# Tuning a nanobody against a Campylobacter RelE/ParE toxin

The target was a RelE/ParE family toxin from a type II toxin-antitoxin system of Campylobacter. Its binding site was mostly helical, with a short stretch of strand, and mixed hydrophobic and acidic side chains.

Target sequence: MNIILTEYFIESLGKIVDFIAKGSEARADKFADDVFAAIQSATFMPKKHRKNEFLGDENARDIIFKGYVITFCIKENELEVLEIFKENLPSFY

The binder was a 115-residue nanobody with three binding loops, CDR1, CDR2 and CDR3.

Starting sequence: QLQLVESGGGLVQAGGSMRLSCAASRNVFLYRLGWHRQAPGKQRELVAKILVTSTTYADSVKGRFTISRDNTKNTVYLQMNSLKVEDTAVYYCAAHRYGTSETYWGQGTQVTVSS

Co-folded model of the target and the binder:
């Protein structure tokens, strides 16, 4: 199963990584590694957590990771990663 | 699996500029990309790396070198300005797959800075 990253996801991840890097480049590197590890893991059983039926795409799913939501779409032999955003966890900062 | 091919090296006068390119054989969205160099008789050292959008540079090149990437061309660049004789080295492109220990290297391109 191929992983496809949208430009919106890359931009969204970049903003988070840049913010963390202001405090620690090492923590920013670790965060990025963990995000991609979570995405890679999702290719195994992408249907396990089905959510986000709010929008009419039945193949959209969410990964919950350390107070972040990573939204992906399941296509034929592809996992398309659409965005990452922070959920309501103000103590992260 | 992933092949990296450097280009753009050659001879340049001190104070000059040069741009290195590294073309990847596949999509590089899942990779941390960087440049390393090895001067004669020295250990290979990190020059610059790019993590998503964040960049890191060796102290010896800060303010003179700029790393960038073009994901649509699967290419990473190193813009080298204000070149010094001590920048003479073979420059290697590197790609590290996020979340793994997999690292790939190019064959290298020679950069020679003459006084």
């Amino acid at each position: 199963m191929n992983i496809i990253l949208t430009e919106y996801f890359i931009e969204s991840l970049g903003k988070i990584v840049d913010f963390i890097a202001k405090g620690s480049e090492a923590r920013a590197d670790k965060f990025a590694d963990d995000v991609f590890a979570a995405i890679q893991s999702a290719t195994f059983m992408p249907k396990k957590h089905r959510k986000n039926e709010f929008l009419g795409d039945e193949n959209a799913r969410d990964i919950i990771f350390k107070g972040y939501v990573i939204t992906f779409c399941i296509k034929e032999n592809e996992l398309e990663v659409l965005e990452i955003f922070k959920e309501n966890l103000p103590s992260f900062y | 699996q992933l092949q990296l091919v450097e280009s753009g090296g050659g001879l340049v006068q001190a104070g000059g500029s040069m741009r290195l390119s590294c073309a990847a054989s596949r999509n590089v969205f899942l990779y941390r990309l960087g440049w390393h160099r090895q001067a004669p008789g020295k250990q290979r050292e990190l020059v610059a790396k790019i993590l998503v959008t964040s960049t890191t540079y060796a102290d010896s090149v800060k303010g003179r070198f700029t790393i960038s990437r073009d994901n649509t061309k699967n290419t990473v660049y190193l813009q080298m300005n204000s070149l010094k004789v001590e920048d003479t080295a073979v420059y290697y492109c590197a790609a590290h797959r996020y979340g793994t220990s997999e690292t790939y290297w190019g064959q290298g391109t020679q950069v020679t800075v003459s006084s």

All structures and binding outcomes were computed, not measured. Each round edited the incumbent, the best design up to that point. Numbering runs sequentially along each chain, without an antibody scheme, and residues belong to the binder unless marked as the target's.

## CDR2 and CDR3 along the helical face

In round 1, T56D was predicted to be detrimental to binding. T56 had only grazed target E25, and the variant could not be placed reliably on the target. An aspartate there probably brought two negative charges too close together.

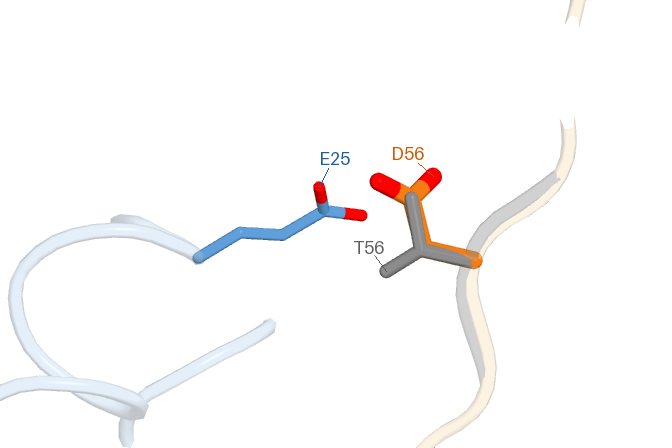
T56D beside target E25, overlaid on the earlier pose, with the old side chain gray, the new one orange and the target residue blue. Here and below, any dashes link polar atoms that lie close in one sampled model; some don't hold up in repeat predictions, and the text doesn't count them.

Applied to the same incumbent in round 2, L51F disfavored modelled binding. L51 had rested against target V17, A28, D29 and A32. No dependable pose emerged for the variant, but a rigid aromatic ring may have been too bulky for that space.

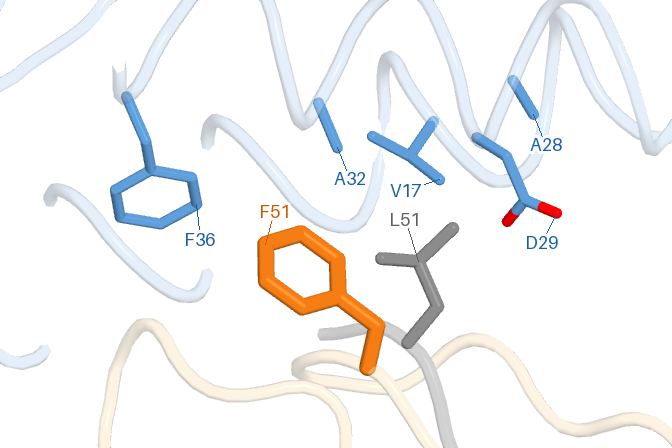
L51F overlaid on the earlier pose, among target V17, A28, D29, A32 and F36.

After Y98L in round 3, the binder showed a loss in predicted affinity, so the starting design stayed. Y98 had lain against target A32 and F36. The variant's placement was uncertain, though leucine plausibly could not replace the ring's broad, flat surface.

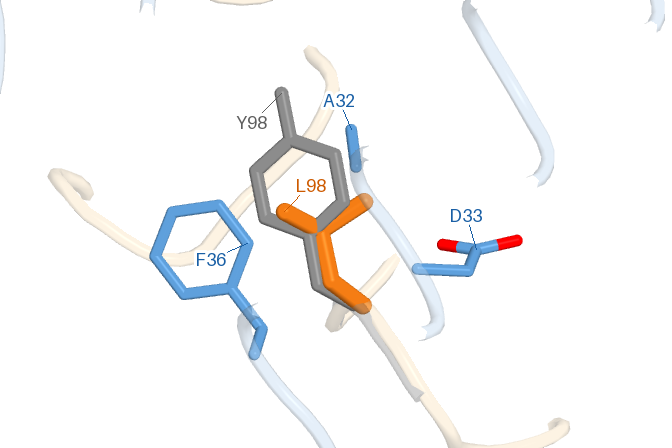
Y98L overlaid on the earlier pose, near target A32, D33 and F36.

In round 4, L51V made the nanobody a far tighter binder in the predictions, and this variant became the incumbent. Where leucine had pressed against the helices, valine just brushed target V17, D29 and A32. R32 gained a hydrogen bond to the backbone of target D29, and the G99 backbone gained one to target D33, although T53 eased away from target G14. Taken with L51F, this suggested that a smaller side chain let the other loops settle closer.

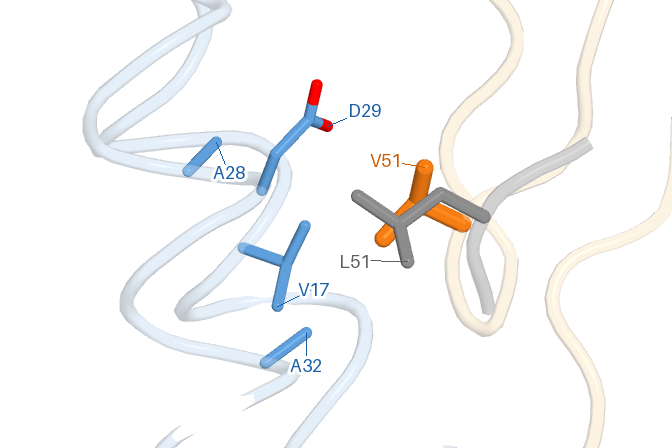
L51V with target V17, A28, D29 and A32.

## CDR1 and CDR2 at the strand and adjoining helix

With L30I in round 5, the binder was predicted to be a looser partner for the target. L30 had nestled against target I3, L5 and F36, whereas isoleucine only skimmed the latter two. T53 regained its packing on target G14, but branching nearer the backbone apparently suited the hydrophobic patch less well.

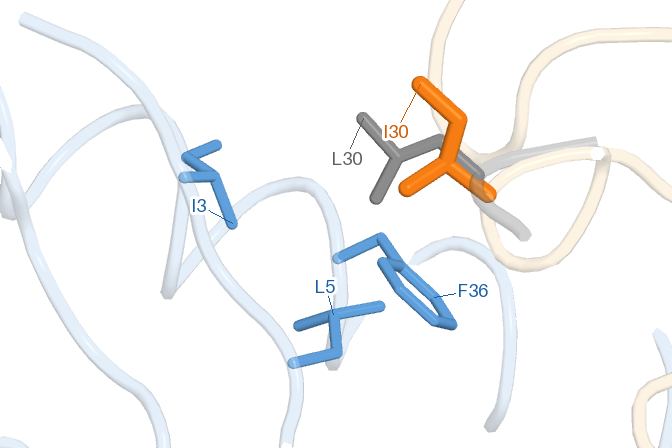
L30I with target I3, L5 and F36.

Carrying T53D in round 6, the binder was computed to bind far worse than the incumbent. Threonine had lightly touched target I10, G14 and D18, and aspartate still grazed the first two. So small a contact change explained little, though repulsion from target D18 or the cost of partly burying a charge may have contributed.

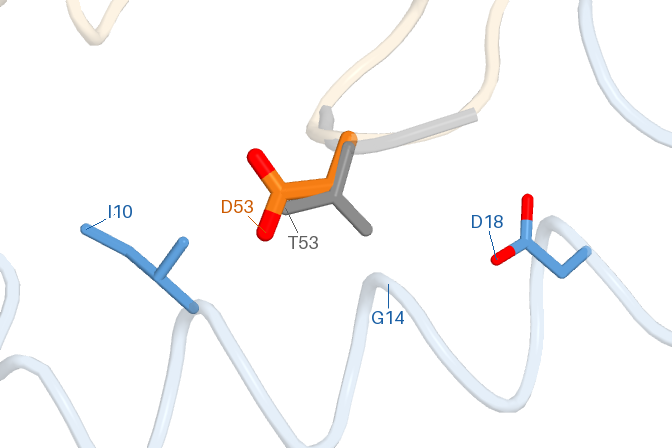
T53D with target I10, G14 and D18.

As far as predicted binding went, L30Y in round 7 was highly detrimental. Leucine's fit against target I3, L5 and F36 gave way to a complex with no trustworthy arrangement. Tyrosine was perhaps too large or too polar, and together with L30I it pointed to a patch selective for leucine's shape.

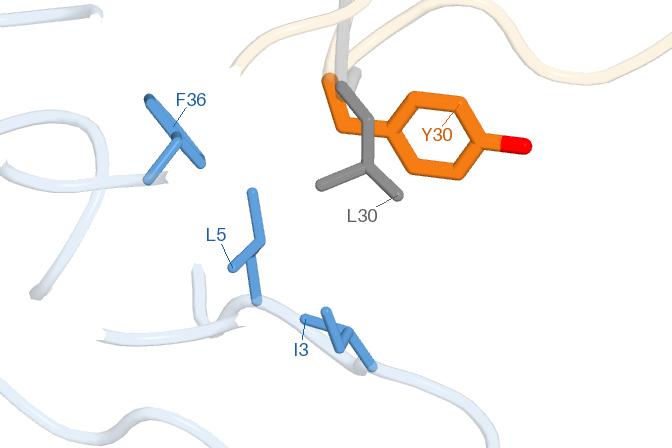
L30Y overlaid on the earlier pose, near target I3, L5 and F36.

Applied to the incumbent in round 8, F29V favored modelled binding and was carried forward alongside L51V. Phenylalanine had leaned on target I10, while valine made only glancing contact with target L5 and I10. The contacts did not account for the gain, though a compact residue may have been easier to accommodate.

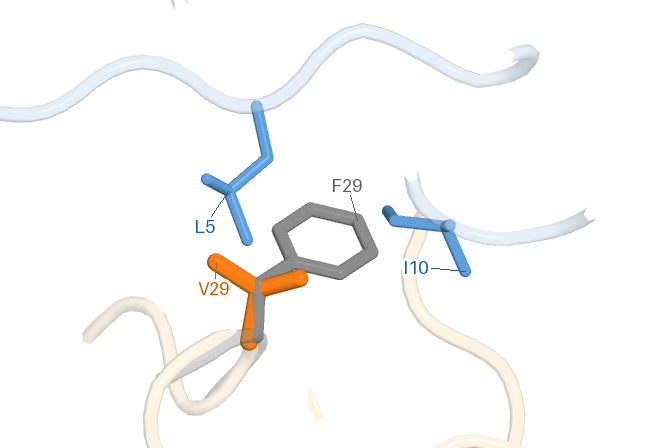
F29V with target L5 and I10.

## The polar edges of the site

After R97S in round 9, predicted affinity fell below the incumbent's. R97, hydrogen-bonded to target Q40 in the starting design, by now scarcely reached it, and serine held no lasting contact with the target. R32 also lost its hydrogen bond to the backbone of target D29, so the cost may have been indirect.

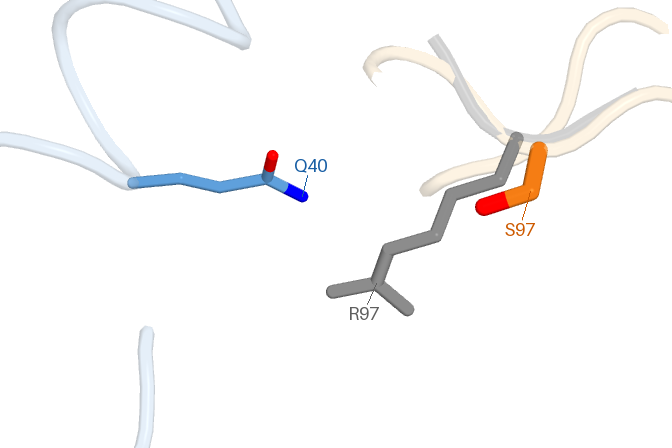
R97S with target Q40.

In round 10, S54H and T56H together gave a binder predicted to be tighter, and both joined the incumbent. S54 had touched and hydrogen-bonded to target D18. H54 kept that bond, added one to target E25, and packed against target V17 and A21. H56 rested on target E25, as T56 had by then, and K49 gained packing and a salt bridge with that same glutamate. Histidine offers a flat ring with hydrogen-bonding nitrogens, which seemed to suit this mixed surface, but neither edit was tested alone.

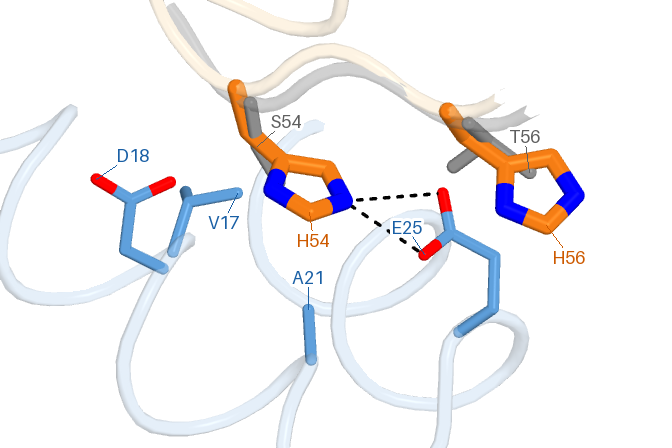
S54H and T56H with target V17, D18, A21 and E25.

## Hydrophobic contacts of CDR1 and CDR3

With V29I and Y98R in round 11, the target was expected to find the binder a looser partner. Position 29 sat against target L5 before and after. Arginine traded tyrosine's packing on target A32 and F36 for a salt bridge with target D34. Among other shifts, L30 lost its packing on target I3 and G99 its hydrogen bond to target D33. The new charge pair apparently did not repay these losses.

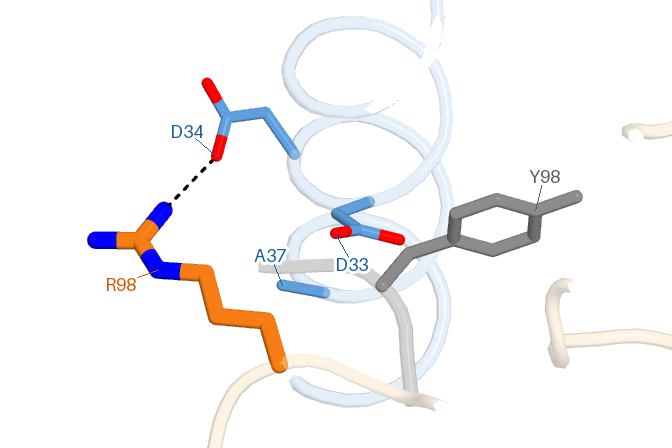
Y98R with target D33, D34 and A37, the old binder overlaid on the new pose.

Carrying V29I alone in round 12, the binder was predicted to bind about as well as the incumbent, which kept its valine. The side chain's packing moved from target L5 to target I10. This tolerance implicated Y98R as the likely liability in the previous round.

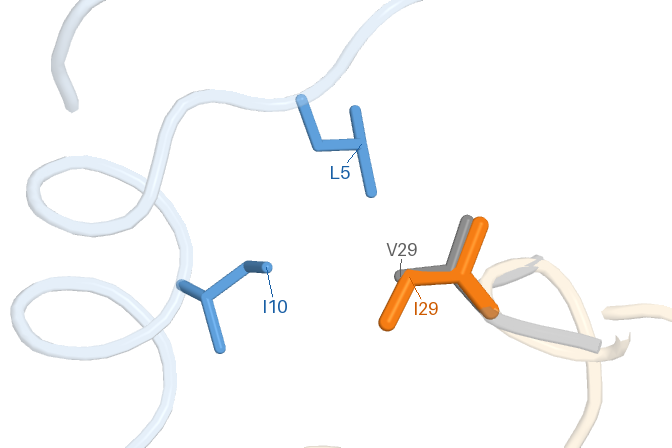
V29I with target L5 and I10.

## Around the helical carboxylates

In round 13, H54I was strongly detrimental to computed binding. Isoleucine packed against target V17 and D18 but could not make histidine's hydrogen bonds. K49 lost its packing and salt bridge with target E25, and V51 shifted from target V17 to target D29. H54 therefore seemed to support a polar network that a purely hydrophobic residue could not.

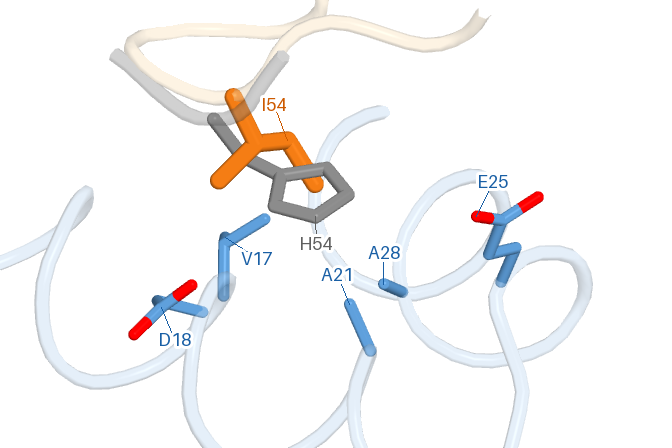
H54I with target V17, D18, A21, E25 and A28.

Applied together in round 14, R32E and Y98L disfavored predicted binding. R32 had formed salt bridges with target D29 and D33, whereas glutamate put a like charge near target D29. Leucine kept tyrosine's contact with target F36 but not with target A32. H96 gained a hydrogen bond to target D33, while K49 let go of target E25 and V51 of target V17. Charge reversal plausibly hurt, but Y98L had already fared poorly alone, so its share was unclear.

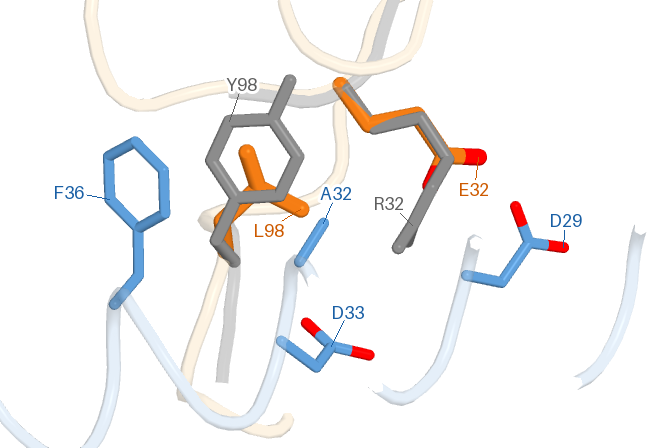
R32E and Y98L with target D29, A32, D33 and F36.

After H54I and H96Y in round 15, the binder showed a large loss in modelled affinity. Isoleucine retained packing on target V17 and A21 without the hydrogen bonds, and K49 again parted from target E25. H96 had brushed target D33, while tyrosine found no stable partner. T53 gained contacts with target G14, but the result resembled H54I alone, suggesting that H96Y offered no rescue.

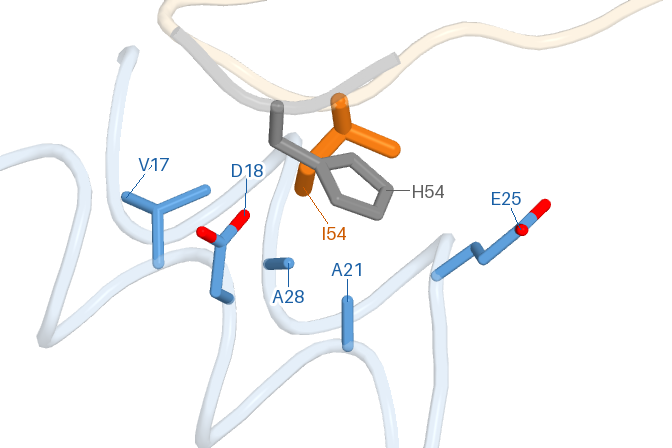
H54I with target V17, D18, A21, E25 and A28.

In round 16, H96R left the binder neither clearly tighter nor looser in the predictions, and the incumbent stood. Arginine turned a faint contact with target D33 into a salt bridge, but R32 lost its own bridge to that aspartate, and V51 its packing on target V17. One arginine seemed simply to take over from the other.

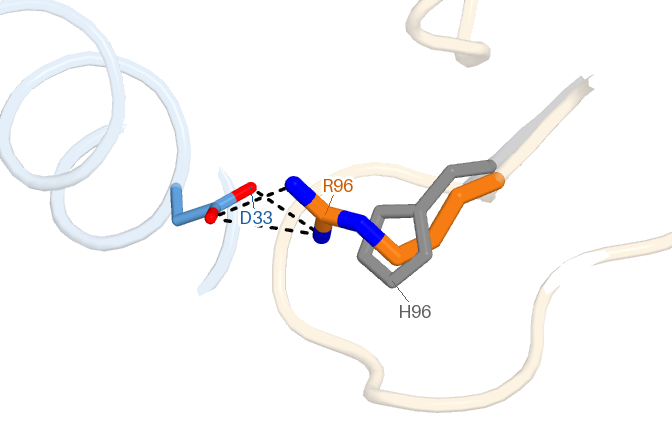
H96R with target D33.

## What the target's surface favored

The best design came from round 10 and carried F29V, L51V, S54H and T56H. It was predicted to bind far better than the start, with a confidently modelled interface.

Final sequence: QLQLVESGGGLVQAGGSMRLSCAASRNVVLYRLGWHRQAPGKQRELVAKIVVTHTHYADSVKGRFTISRDNTKNTVYLQMNSLKVEDTAVYYCAAHRYGTSETYWGQGTQVTVSS

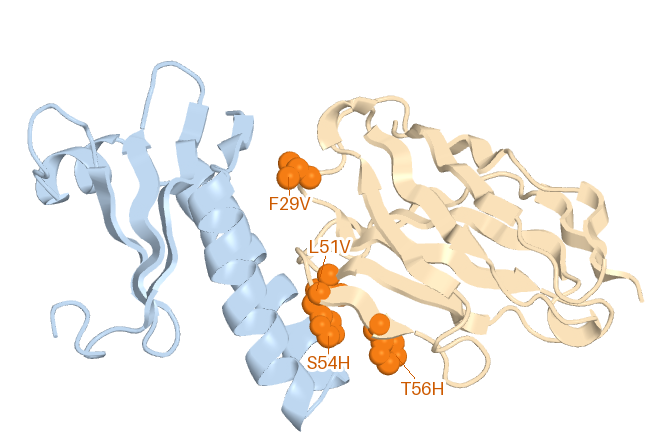
The final complex, with the target pale blue, the binder pale orange and the side chains that differ from the start as orange spheres.

On the hydrophobic surfaces, the predictions favored fit over bulk. They preferred leucine at 30 against target I3, L5 and F36, and tyrosine at 98 against target A32 and F36. Valine did best at 51, and valine or isoleucine served at 29. V52, never varied, covered target I10, L13 and G14.

Opposite the acidic residues, they favored positive charges and hydrogen-bond donors. R32 paired with target D29 and D33, K49 with target E25 and D29, and the G99 backbone with target D33. H54 linked target D18 and E25, with H56 alongside. Arginine was also preferred to serine at 97.

The predictions argued against acidic side chains at 53, 56 and probably 32, a large ring at 51, isoleucine or tyrosine at 30, a purely hydrophobic residue at 54, and giving up the ring at 98. New salt bridges brought no predicted gain when they displaced existing contacts.